# Design review: a minibinder against an ATP-dependent endonuclease

The target is an ATP-dependent endonuclease, or possibly one domain of it.

Target sequence: MEAAARAGTVIIVEGQSDKVALETLAQRRASGNAGAGVVIMAIGGAHAIGRFLVTWRRERSEVVLRGLCDEREEPDFRRALERVGIGRDLDRAGMERLGFHVCVADLEDELIRALGVEGVERVIEAQGELQSLRRLQAQPAQRGRSSIQHLRRFISTRSGRKAQYARALVLALDLDRVPRPLDAVLGWSIPQSPGSGRSAPAGGDAAMGGGTPGSSAGSATP

Starting binder sequence: DDDDEEEARELRQILRDFRSDLENRLRAYLSGGPGSLNLQQFKALVRLLVAFFMSELERFLRKVFQ

Backbone model:
């Protein structure tokens, strides 16, 4: 907390879509603290993040580090943190206390859950791509898949689409329903909903993790 | 070869992001507005980012020039 006010913060993420989502959210909240002294860097996968952590430790940097990763990468990310001595025997709660947060199962899942299928389809329509979505949904290979699976596939199918929709979906969010990992990594507190149940660490086996995004926080709206 | 080209692409992306981030932060620092870095924050950030970029560049060059 005090170090962030003095030394600045780097948020490390895997890819450009993560960076764009966080930058867009920070801009939407127009908060001085959210943007003050914060740089978001798309470093690449866990191995590149590990090399960044080694540099940070070697330089004895006073920069505060935070990070955001997908659930699939969490074990590698945790090992990288531990390798440079940041933590020991980390679980997800321990990572979160250190400023490192996890999207379940990934950024796209978090955004789709926060907006819902209809909300995402409205965004796709506003982008002029609803017909492209319907063509994808009509493919025989997509028969029997859920609407959420169709949306994930659609966003992942074309180069650049992940970043395009990272921006567009974050612009469409209800600021009371922002996915918790996104607010948390930017330094915002997320009210804990009673009855959210199973505030479990990662594991990937429990209930739908994002049952109560940080929707009721009453944060400033643009 | 494919690995080398992918790694070069990754380094170029890191360089573009690094340059853009530094330019934006310098502008914000010089503007002095809300959310700008103070001098101490700016120096600490630049030191870390330059060190990381130089390390990544050296790793890439060693691989290319064995």
């Amino acid at each position: 907390m005090e170090a962030a006010a003095r030394a600045g913060t780097v948020i490390i993420v895997e890819g450009q879509s993560d960076k764009v989502a966080l930058e867009t959210l920070a801009q939407r909240r127009a908060s001085g603290n959210a943007g003050a002294g914060v740089v978001i860097m798309a470093i690449g996968g866990a191995h590149a993040i590990g090399r960044f952590l080694v540099t940070w430790r070697r330089e004895r940097s006073e920069v505060v580090l935070r990070g955001l990763c997908d659930e699939r990468e969490e074990p590698d990310f945790r090992r990288a943190l531990e390798r440079v001595g940041i933590g020991r025997d980390l679980d997800r709660a321990g990572m979160e206390r250190l400023g490192f947060h996890v999207c379940v199962a990934d950024l796209e899942d978090e955004l789709i859950r926060a907006l819902g299928v209809e909300g995402v389809e409205r965004v796709i329509e506003a982008q002029g791509e609803l017909q492209s979505l319907r063509r994808l949904q009509a493919q025989p290979a997509q028969r029997g898949r859920s609407s959420i699976q169709h949306l994930r596939r659609f966003i992942s199918t074309r180069s650049g689409r992940k970043a395009q929709y990272a921006r567009a979906l974050v612009l469409a969010l209800d600021l009371d329903r922002v996915p918790r990992p996104l607010d948390a990594v930017l330094g915002w507190s997320i009210p804990q909903s009673p009855g959210s149940g199973r505030s479990a660490p990662a594991g990937g086996d429990a209930a739908m993790g994002g049952g109560t995004p940080g929707s009721s926080a009453g944060s400033a709206t643009p | 070869d494919d690995d080398d080209e992918e790694e070069a692409r990754e380094l170029r992306q890191i360089l573009r992001d690094f340059r853009s981030d530094l330019e934006n932060r310098l502008r914000a620092y010089l503007s002095g507005g809300p959310g700008s870095l103070n001098l101490q924050q700016f120096k600490a950030l630049v030191r870390l980012l330059v060190a990381f970029f130089m390390s990544e560049l050296e790793r890439f060059l060693r691989k290319v020039f064995q």

All structures and outcomes here are computed predictions rather than measurements, and real binding may differ.

## Step 1: L45I

Binder L45, in helix 2, rests against target V39 and is swapped for isoleucine. The variant ranks better and becomes the baseline. I45 keeps target V39 and also reaches target G8, V10 and V63, while binder Q40 meets target R6 and binder F52 meets target R51. Isoleucine branches closer to the backbone than leucine, a shape that probably suits this valine-rich patch.

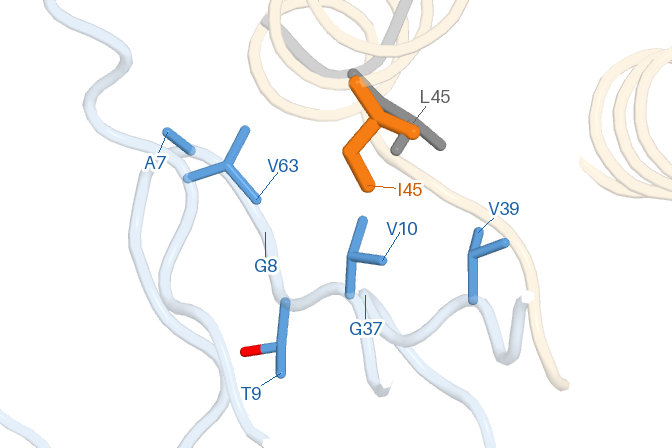
L45I, with the old side chain in gray, the new one in orange and target residues, including G8, V10, V39 and V63, in blue. These views use one predicted model apiece and draw its polar contacts as dashes; only those that persist from model to model count as bonds in the text.

## Step 2: D17P and L48K

Binder D17, in helix 1, only grazes target Q16 and A42, whereas L48, in helix 2, sits among target F52, T55, W56 and V63. With proline and lysine in their places, the design ranks far worse, and the baseline stays. No reliable pose emerges, so there are no new contacts to interpret. A charge in a largely hydrophobic pocket and a proline within a helix are both plausible causes.

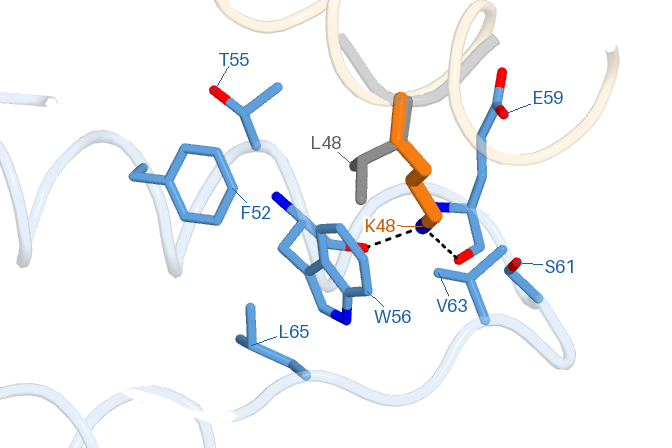
L48K, shown with target F52, T55, W56 and V63.

## Step 3: D21F and G35L

Binder D21, in helix 1, forms a salt bridge with target K19 but lies near the like charge of target E23. Binder G35, in the loop, brushes target G35 and A36. Making both hydrophobic leaves the ranking about the same, and neither swap is kept. Neither new side chain finds a steady partner. Binder R25 loses its contacts with target V38 and V39, while binder Q41 gains a hydrogen bond to the backbone of target A4, so gains and losses may cancel.

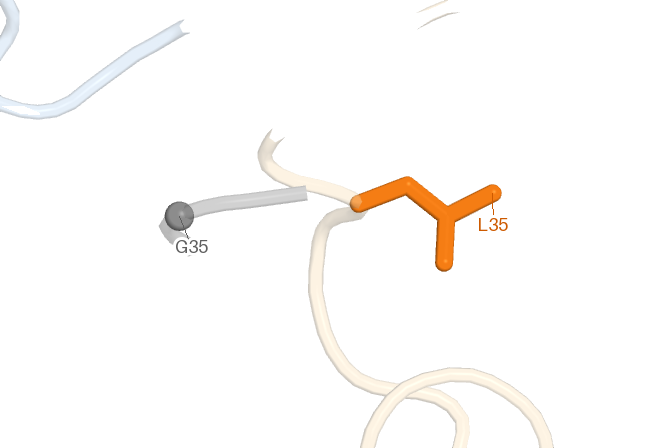
G35L, with the old binder overlaid on the new pose and no target residue near enough to draw.

## Step 4: N24S

Serine replaces binder N24, a helix 1 residue with no stable target contact. The predicted effect is neutral, and the baseline is unchanged. S24 finds no partner either, which probably explains why the swap matters little in this setting.

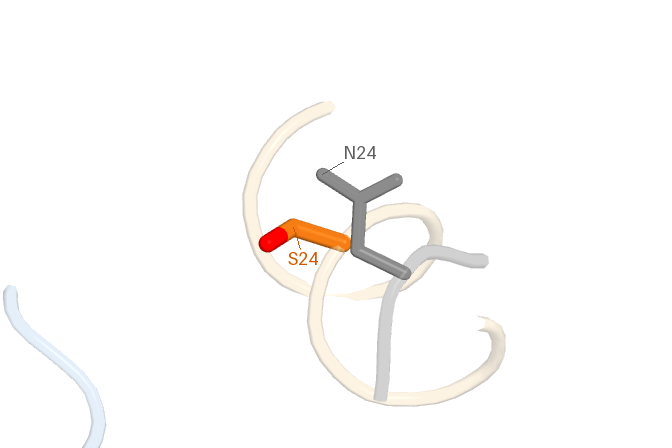
N24S, with no target residue within drawing distance.

## Step 5: A44P and L49I

Both swaps fall in helix 2, where binder A44 touches target A7 and L49 lies against target M41 and F52. The pair ranks about level with the baseline and is not carried forward. P44 meets target E62 instead, and I49 retains only target M41. Binder S36 and Q41 lose hydrogen bonds to the target backbone, and binder R25 leaves target V39. The contacts do not explain why these losses and a helical proline cost so little.

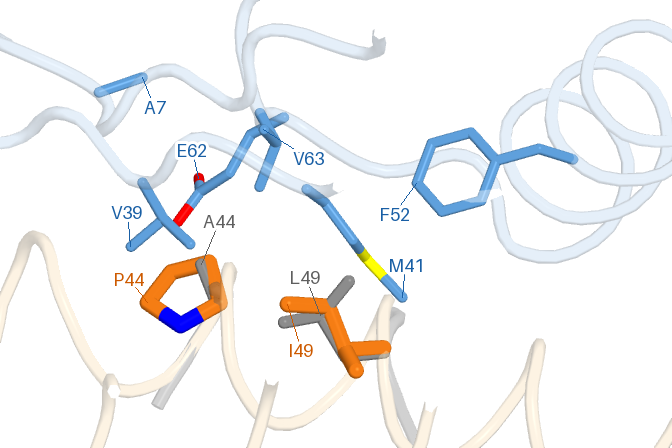
A44P and L49I, with target A7, M41, F52 and E62.

## Step 6: L49I

Binder L49, which contacts target M41 and F52, now changes to isoleucine alone. The ranking hardly moves, so leucine stays. I49 again holds target M41 and gives up target F52, suggesting that this position's contact with the aromatic ring is dispensable.

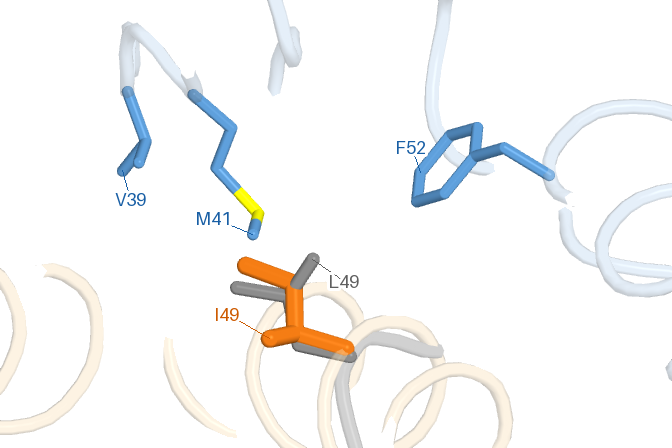
L49I beside target V39, M41 and F52.

## Step 7: G35Q and L48Y

Glutamine replaces binder G35, which skims target G35 and A36, and tyrosine replaces L48 in the pocket of target F52, T55, W56 and V63. The predicted effect is strongly negative, and both swaps are dropped.

Q35 makes only glancing contact. Y48 adds target V10, S61 and L65 and a hydrogen bond to the backbone of target F52, but other contacts give way: binder I45 loses target V63, binder F52 loses target I43, and binder S36 loses its backbone bond to target G37. The larger ring may wedge the surfaces apart, although its effect is not separated from that of G35Q.

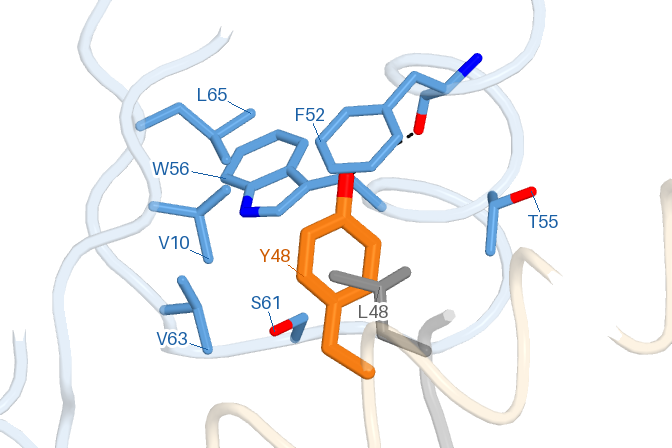
L48Y among target V10, F52, T55, W56, S61, V63 and L65.

## Step 8: D21S and N24S

Serines replace binder D21, paired with target K19 and close to target E23, and binder N24, which has no steady partner. This design ranks better and is the new baseline.

S21 hydrogen-bonds to target K19 and the backbone of target I40, while S24 stays free. Binder D17 picks up a salt bridge to target K19 and contact with target M41, and binder R25 loses its bond to the backbone of target V38. Since N24S alone is neutral, D21S is the likelier contributor. Serine plausibly relieves repulsion from target E23 while keeping a polar link that phenylalanine cannot offer.

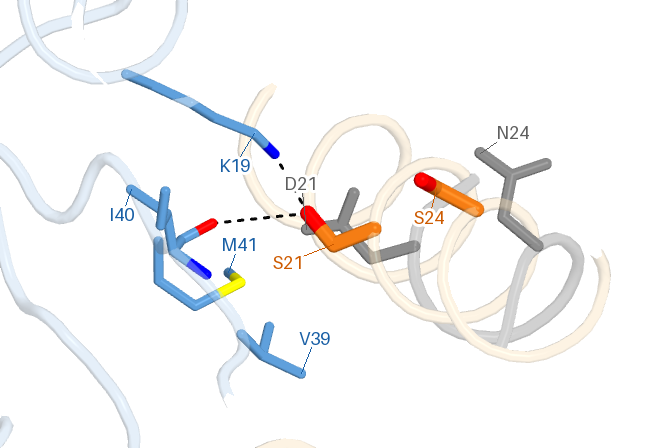
D21S and N24S, with target K19, V39, I40 and M41.

## Step 9: L37S and L48R

Binder L37, in the loop, leans on target G37 and V39, and L48 fills the pocket beside target F52 and W56. Swapping them for serine and arginine ranks far worse, leaving the baseline in place. The complex cannot be modelled with confidence. As with lysine, burying a charge at position 48 is a likely problem, though losing the loop's leucine may add to it.

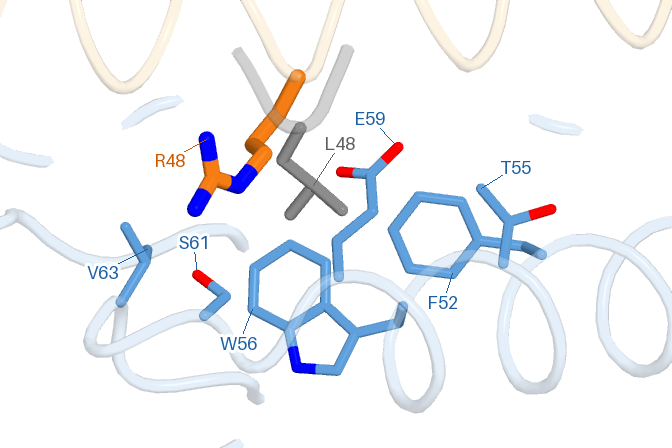
L48R, shown with target F52, T55, W56, E59 and V63.

## Step 10: Q41E and R59E

Two helix 2 residues become glutamate. Binder Q41 hydrogen-bonds to the backbone of target A5 and touches target A7 and G8, and binder R59 lies against target R51 despite their like charges. The predicted effect is negative, and the pair is set aside.

E41 trades the backbone bond for a salt bridge with target R6. E59 makes no steady contact, and binder D17 loses target K19 and M41. Reversing the charge at position 59 thus yields no new salt bridge and may sacrifice useful packing, but this step alone cannot assign the blame.

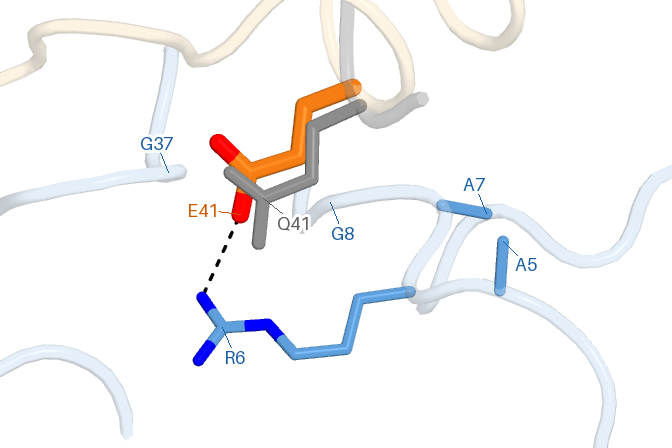
Q41E next to target A5, R6, A7 and G8.

## Step 11: Q40E

Binder Q40, in helix 2, rests against target R6 and is swapped for glutamate. There is no appreciable change in rank, and glutamine is retained. E40 only grazes target R6, so the opposite charges apparently do not pair closely enough to help.

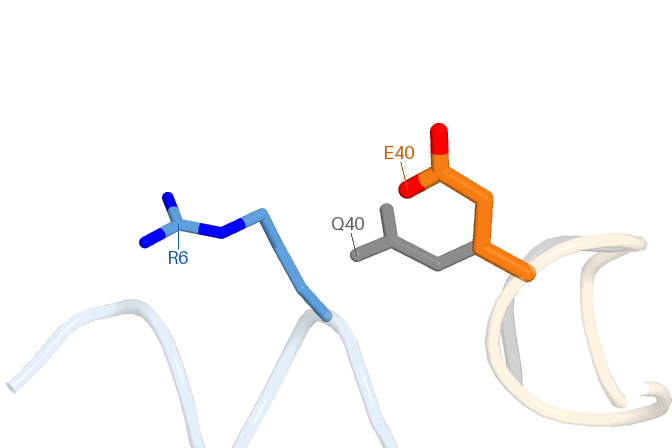
Q40E and target R6.

## Step 12: L37Y

Tyrosine takes the place of binder L37, the loop residue touching target G37 and V39. The variant ranks worse and is discarded. Y37 keeps target G37 but loses V39. Elsewhere, binder E10 gains a salt bridge with target R51 and binder R25 bonds to the backbone of target G35, while binder D17 loses target K19 and M41. Leucine probably fits against the valine better than the bulkier ring does.

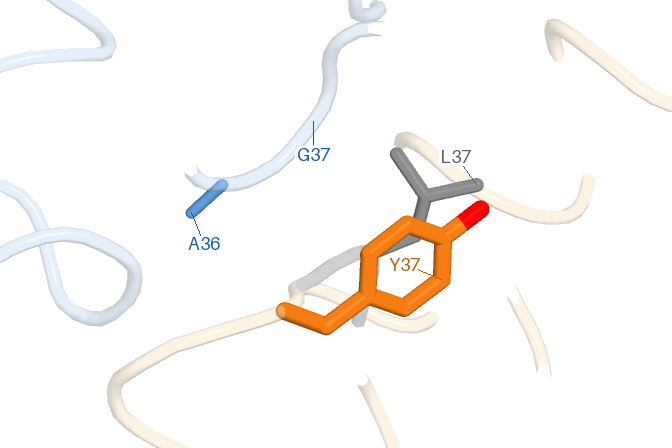
L37Y near target A36 and G37, with the old binder overlaid on the new pose.

## Step 13: D1S and R25A

Binder D1, at the N-terminus, has no steady target contact, and R25, in helix 1, lies against target V39. Changing them to serine and alanine has a positive predicted effect, and both enter the baseline.

S1 remains free and A25 just brushes target V39. Binder S24 now hydrogen-bonds to target K19, and binder G35 pairs backbone to backbone with target G37, although binder D17 loses target K19 and M41. Removing the long arginine may let helix 1 and the loop settle more favorably, but neither swap is tested alone.

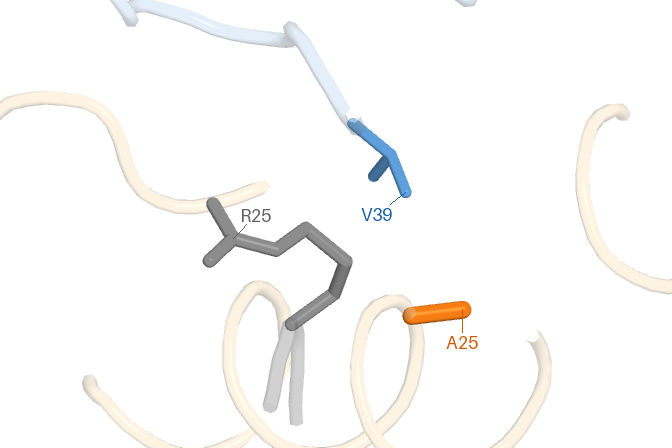
R25A beside target V39, with the old binder overlaid on the new pose.

## Step 14: Q41T and F52M

Threonine replaces binder Q41, which contacts target A5, A7 and G8. Methionine replaces binder F52, whose ring projects from helix 2 onto target I43, R51, F52 and T55. The result ranks far worse, and the baseline holds.

T41 touches only target G8. M52 meets target A48, R51 and F52 but loses I43 and T55. Binder L37 and A44 also lose target V39 and A7, respectively. Thinner packing at both sites probably accounts for the drop, with each swap's share unknown.

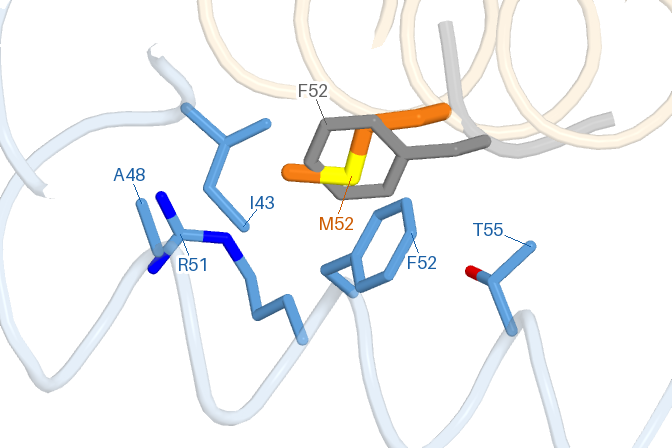
F52M among target I43, A48, R51, F52 and T55.

## Step 15: E7D and Q41E

Binder E7, in helix 1 with no steady partner, is shortened to aspartate, and Q41, bonded to the backbone of target A5, becomes glutamate. The design ranks about the same and is not adopted. D7 stays free, while E41 keeps target A7 and G8 and bridges to target R6, perhaps offsetting the lost bond. This points toward R59E as the liability in step 10, though the baselines differ.

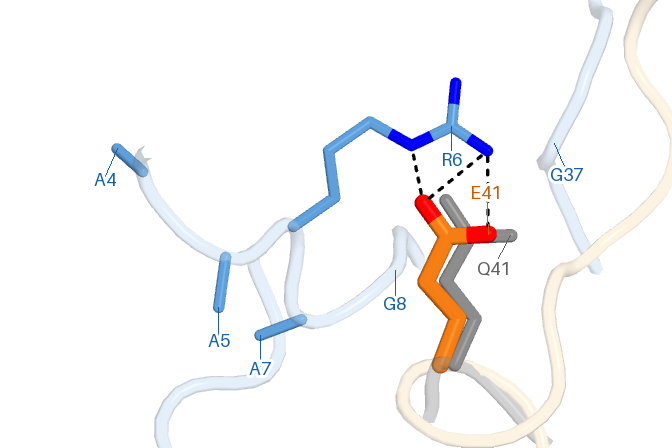
Q41E alongside target A4, A5, R6, A7 and G8.

## Step 16: Q41N and F52N

Asparagine replaces both binder Q41, beside target A5, A7 and G8, and binder F52, against target I43, R51, F52 and T55. The predicted effect is roughly neutral, and the baseline stays.

The pose shifts, with N41 on target A7 and G8 and N52 on target I43 and F52. Binder D17 and S21 gain contacts with target A42, and binder S20 with target K19, while binder L37, A44 and A51 lose packing. Helix 1 may be compensating, so an aromatic ring at position 52 does not appear essential in every pose.

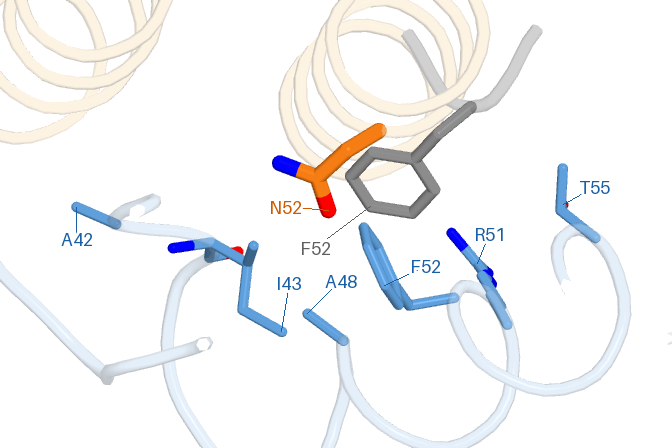
F52N, shown with target A42, I43, R51, F52 and T55.

## Step 17: I45Y and F52M

Binder I45, seated on target V10, V39 and V63, becomes tyrosine, and binder F52, on target I43, R51, F52 and T55, becomes methionine. Together they rank worse, and neither is kept. Y45 gains target M41 but loses V63, and M52 again misses target I43 and T55. The backbone bond to target G37 passes from binder G35 to S36. Either side chain could be the poorer fit, since F52M never appears alone.

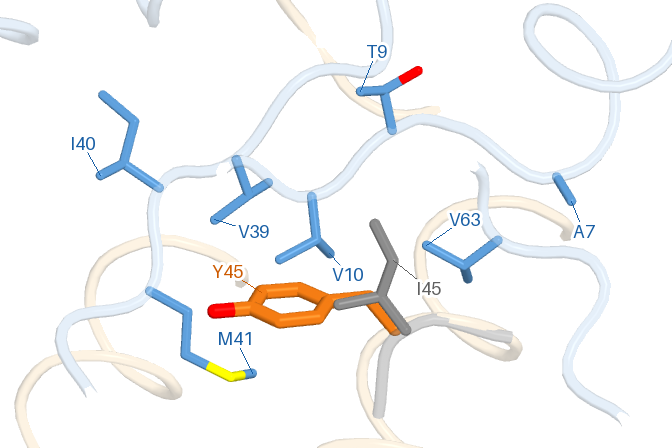
I45Y with target V10, V39, M41 and V63.

## Step 18: S24V

Binder S24, hydrogen-bonded to target K19, is swapped for valine. The ranking is essentially unchanged, and serine remains. V24 lies against target V39 and M41, and the backbone bond to target G37 again moves from binder G35 to S36. Hydrophobic contact seems to replace the polar one at about equal value.

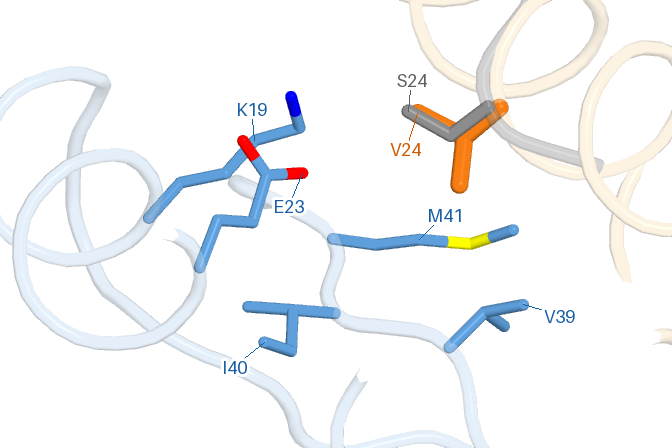
S24V near target K19, E23, V39 and M41.

## The final design

The best design is the baseline from step 13, carrying D1S, D21S, N24S, R25A and L45I. It ranks far better than the start, and its interface is predicted with confidence.

Final binder sequence: SDDDEEEARELRQILRDFRSSLESALRAYLSGGPGSLNLQQFKAIVRLLVAFFMSELERFLRKVFQ

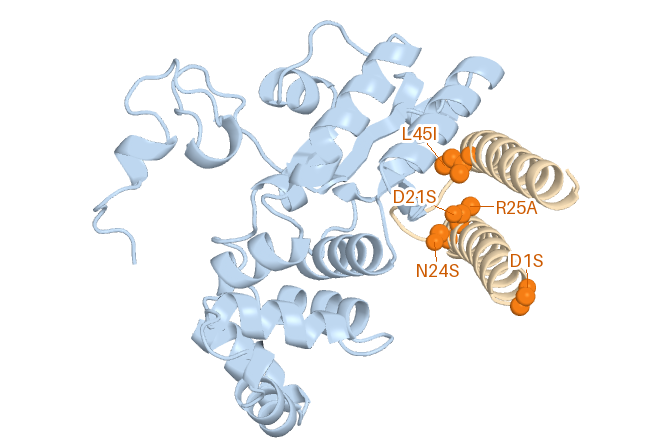
The whole final complex, with the target in pale blue, the binder in pale orange and the side chains that differ from the start as orange spheres.

## What this target wants from a binder

The predictions favor a hydrophobic face on helix 2 with closely matched side chain sizes. Isoleucine suits binder position 45, against target V10, V39 and V63, and leucine suits position 48, among target F52, T55, W56 and V63. Every design with lysine, arginine or tyrosine at 48 ranks far worse, although each carries a second swap. Position 49 accepts leucine or isoleucine against target M41. Phenylalanine is the safer choice at binder position 52: both methionine designs lose ground, and the asparagine design holds level in a shifted pose.

On helix 1, the predictions favor small, uncharged residues: serine at 21 near target K19 and E23, serine or valine at 24, and alanine at 25, the last tested only alongside D1S. In the loop, leucine at binder position 37 does better than tyrosine against target G37 and V39.

Around this core, the final model pairs binder R47 with target E59 and binder E56 with target R51, though neither position is varied. Glutamate at binder position 40 or 41 brings no predicted gain, and the designs containing R59E or Q41T rank lower. The main things to avoid are charge or extra bulk in the hydrophobic core, even when the new side chain itself touches more of the target.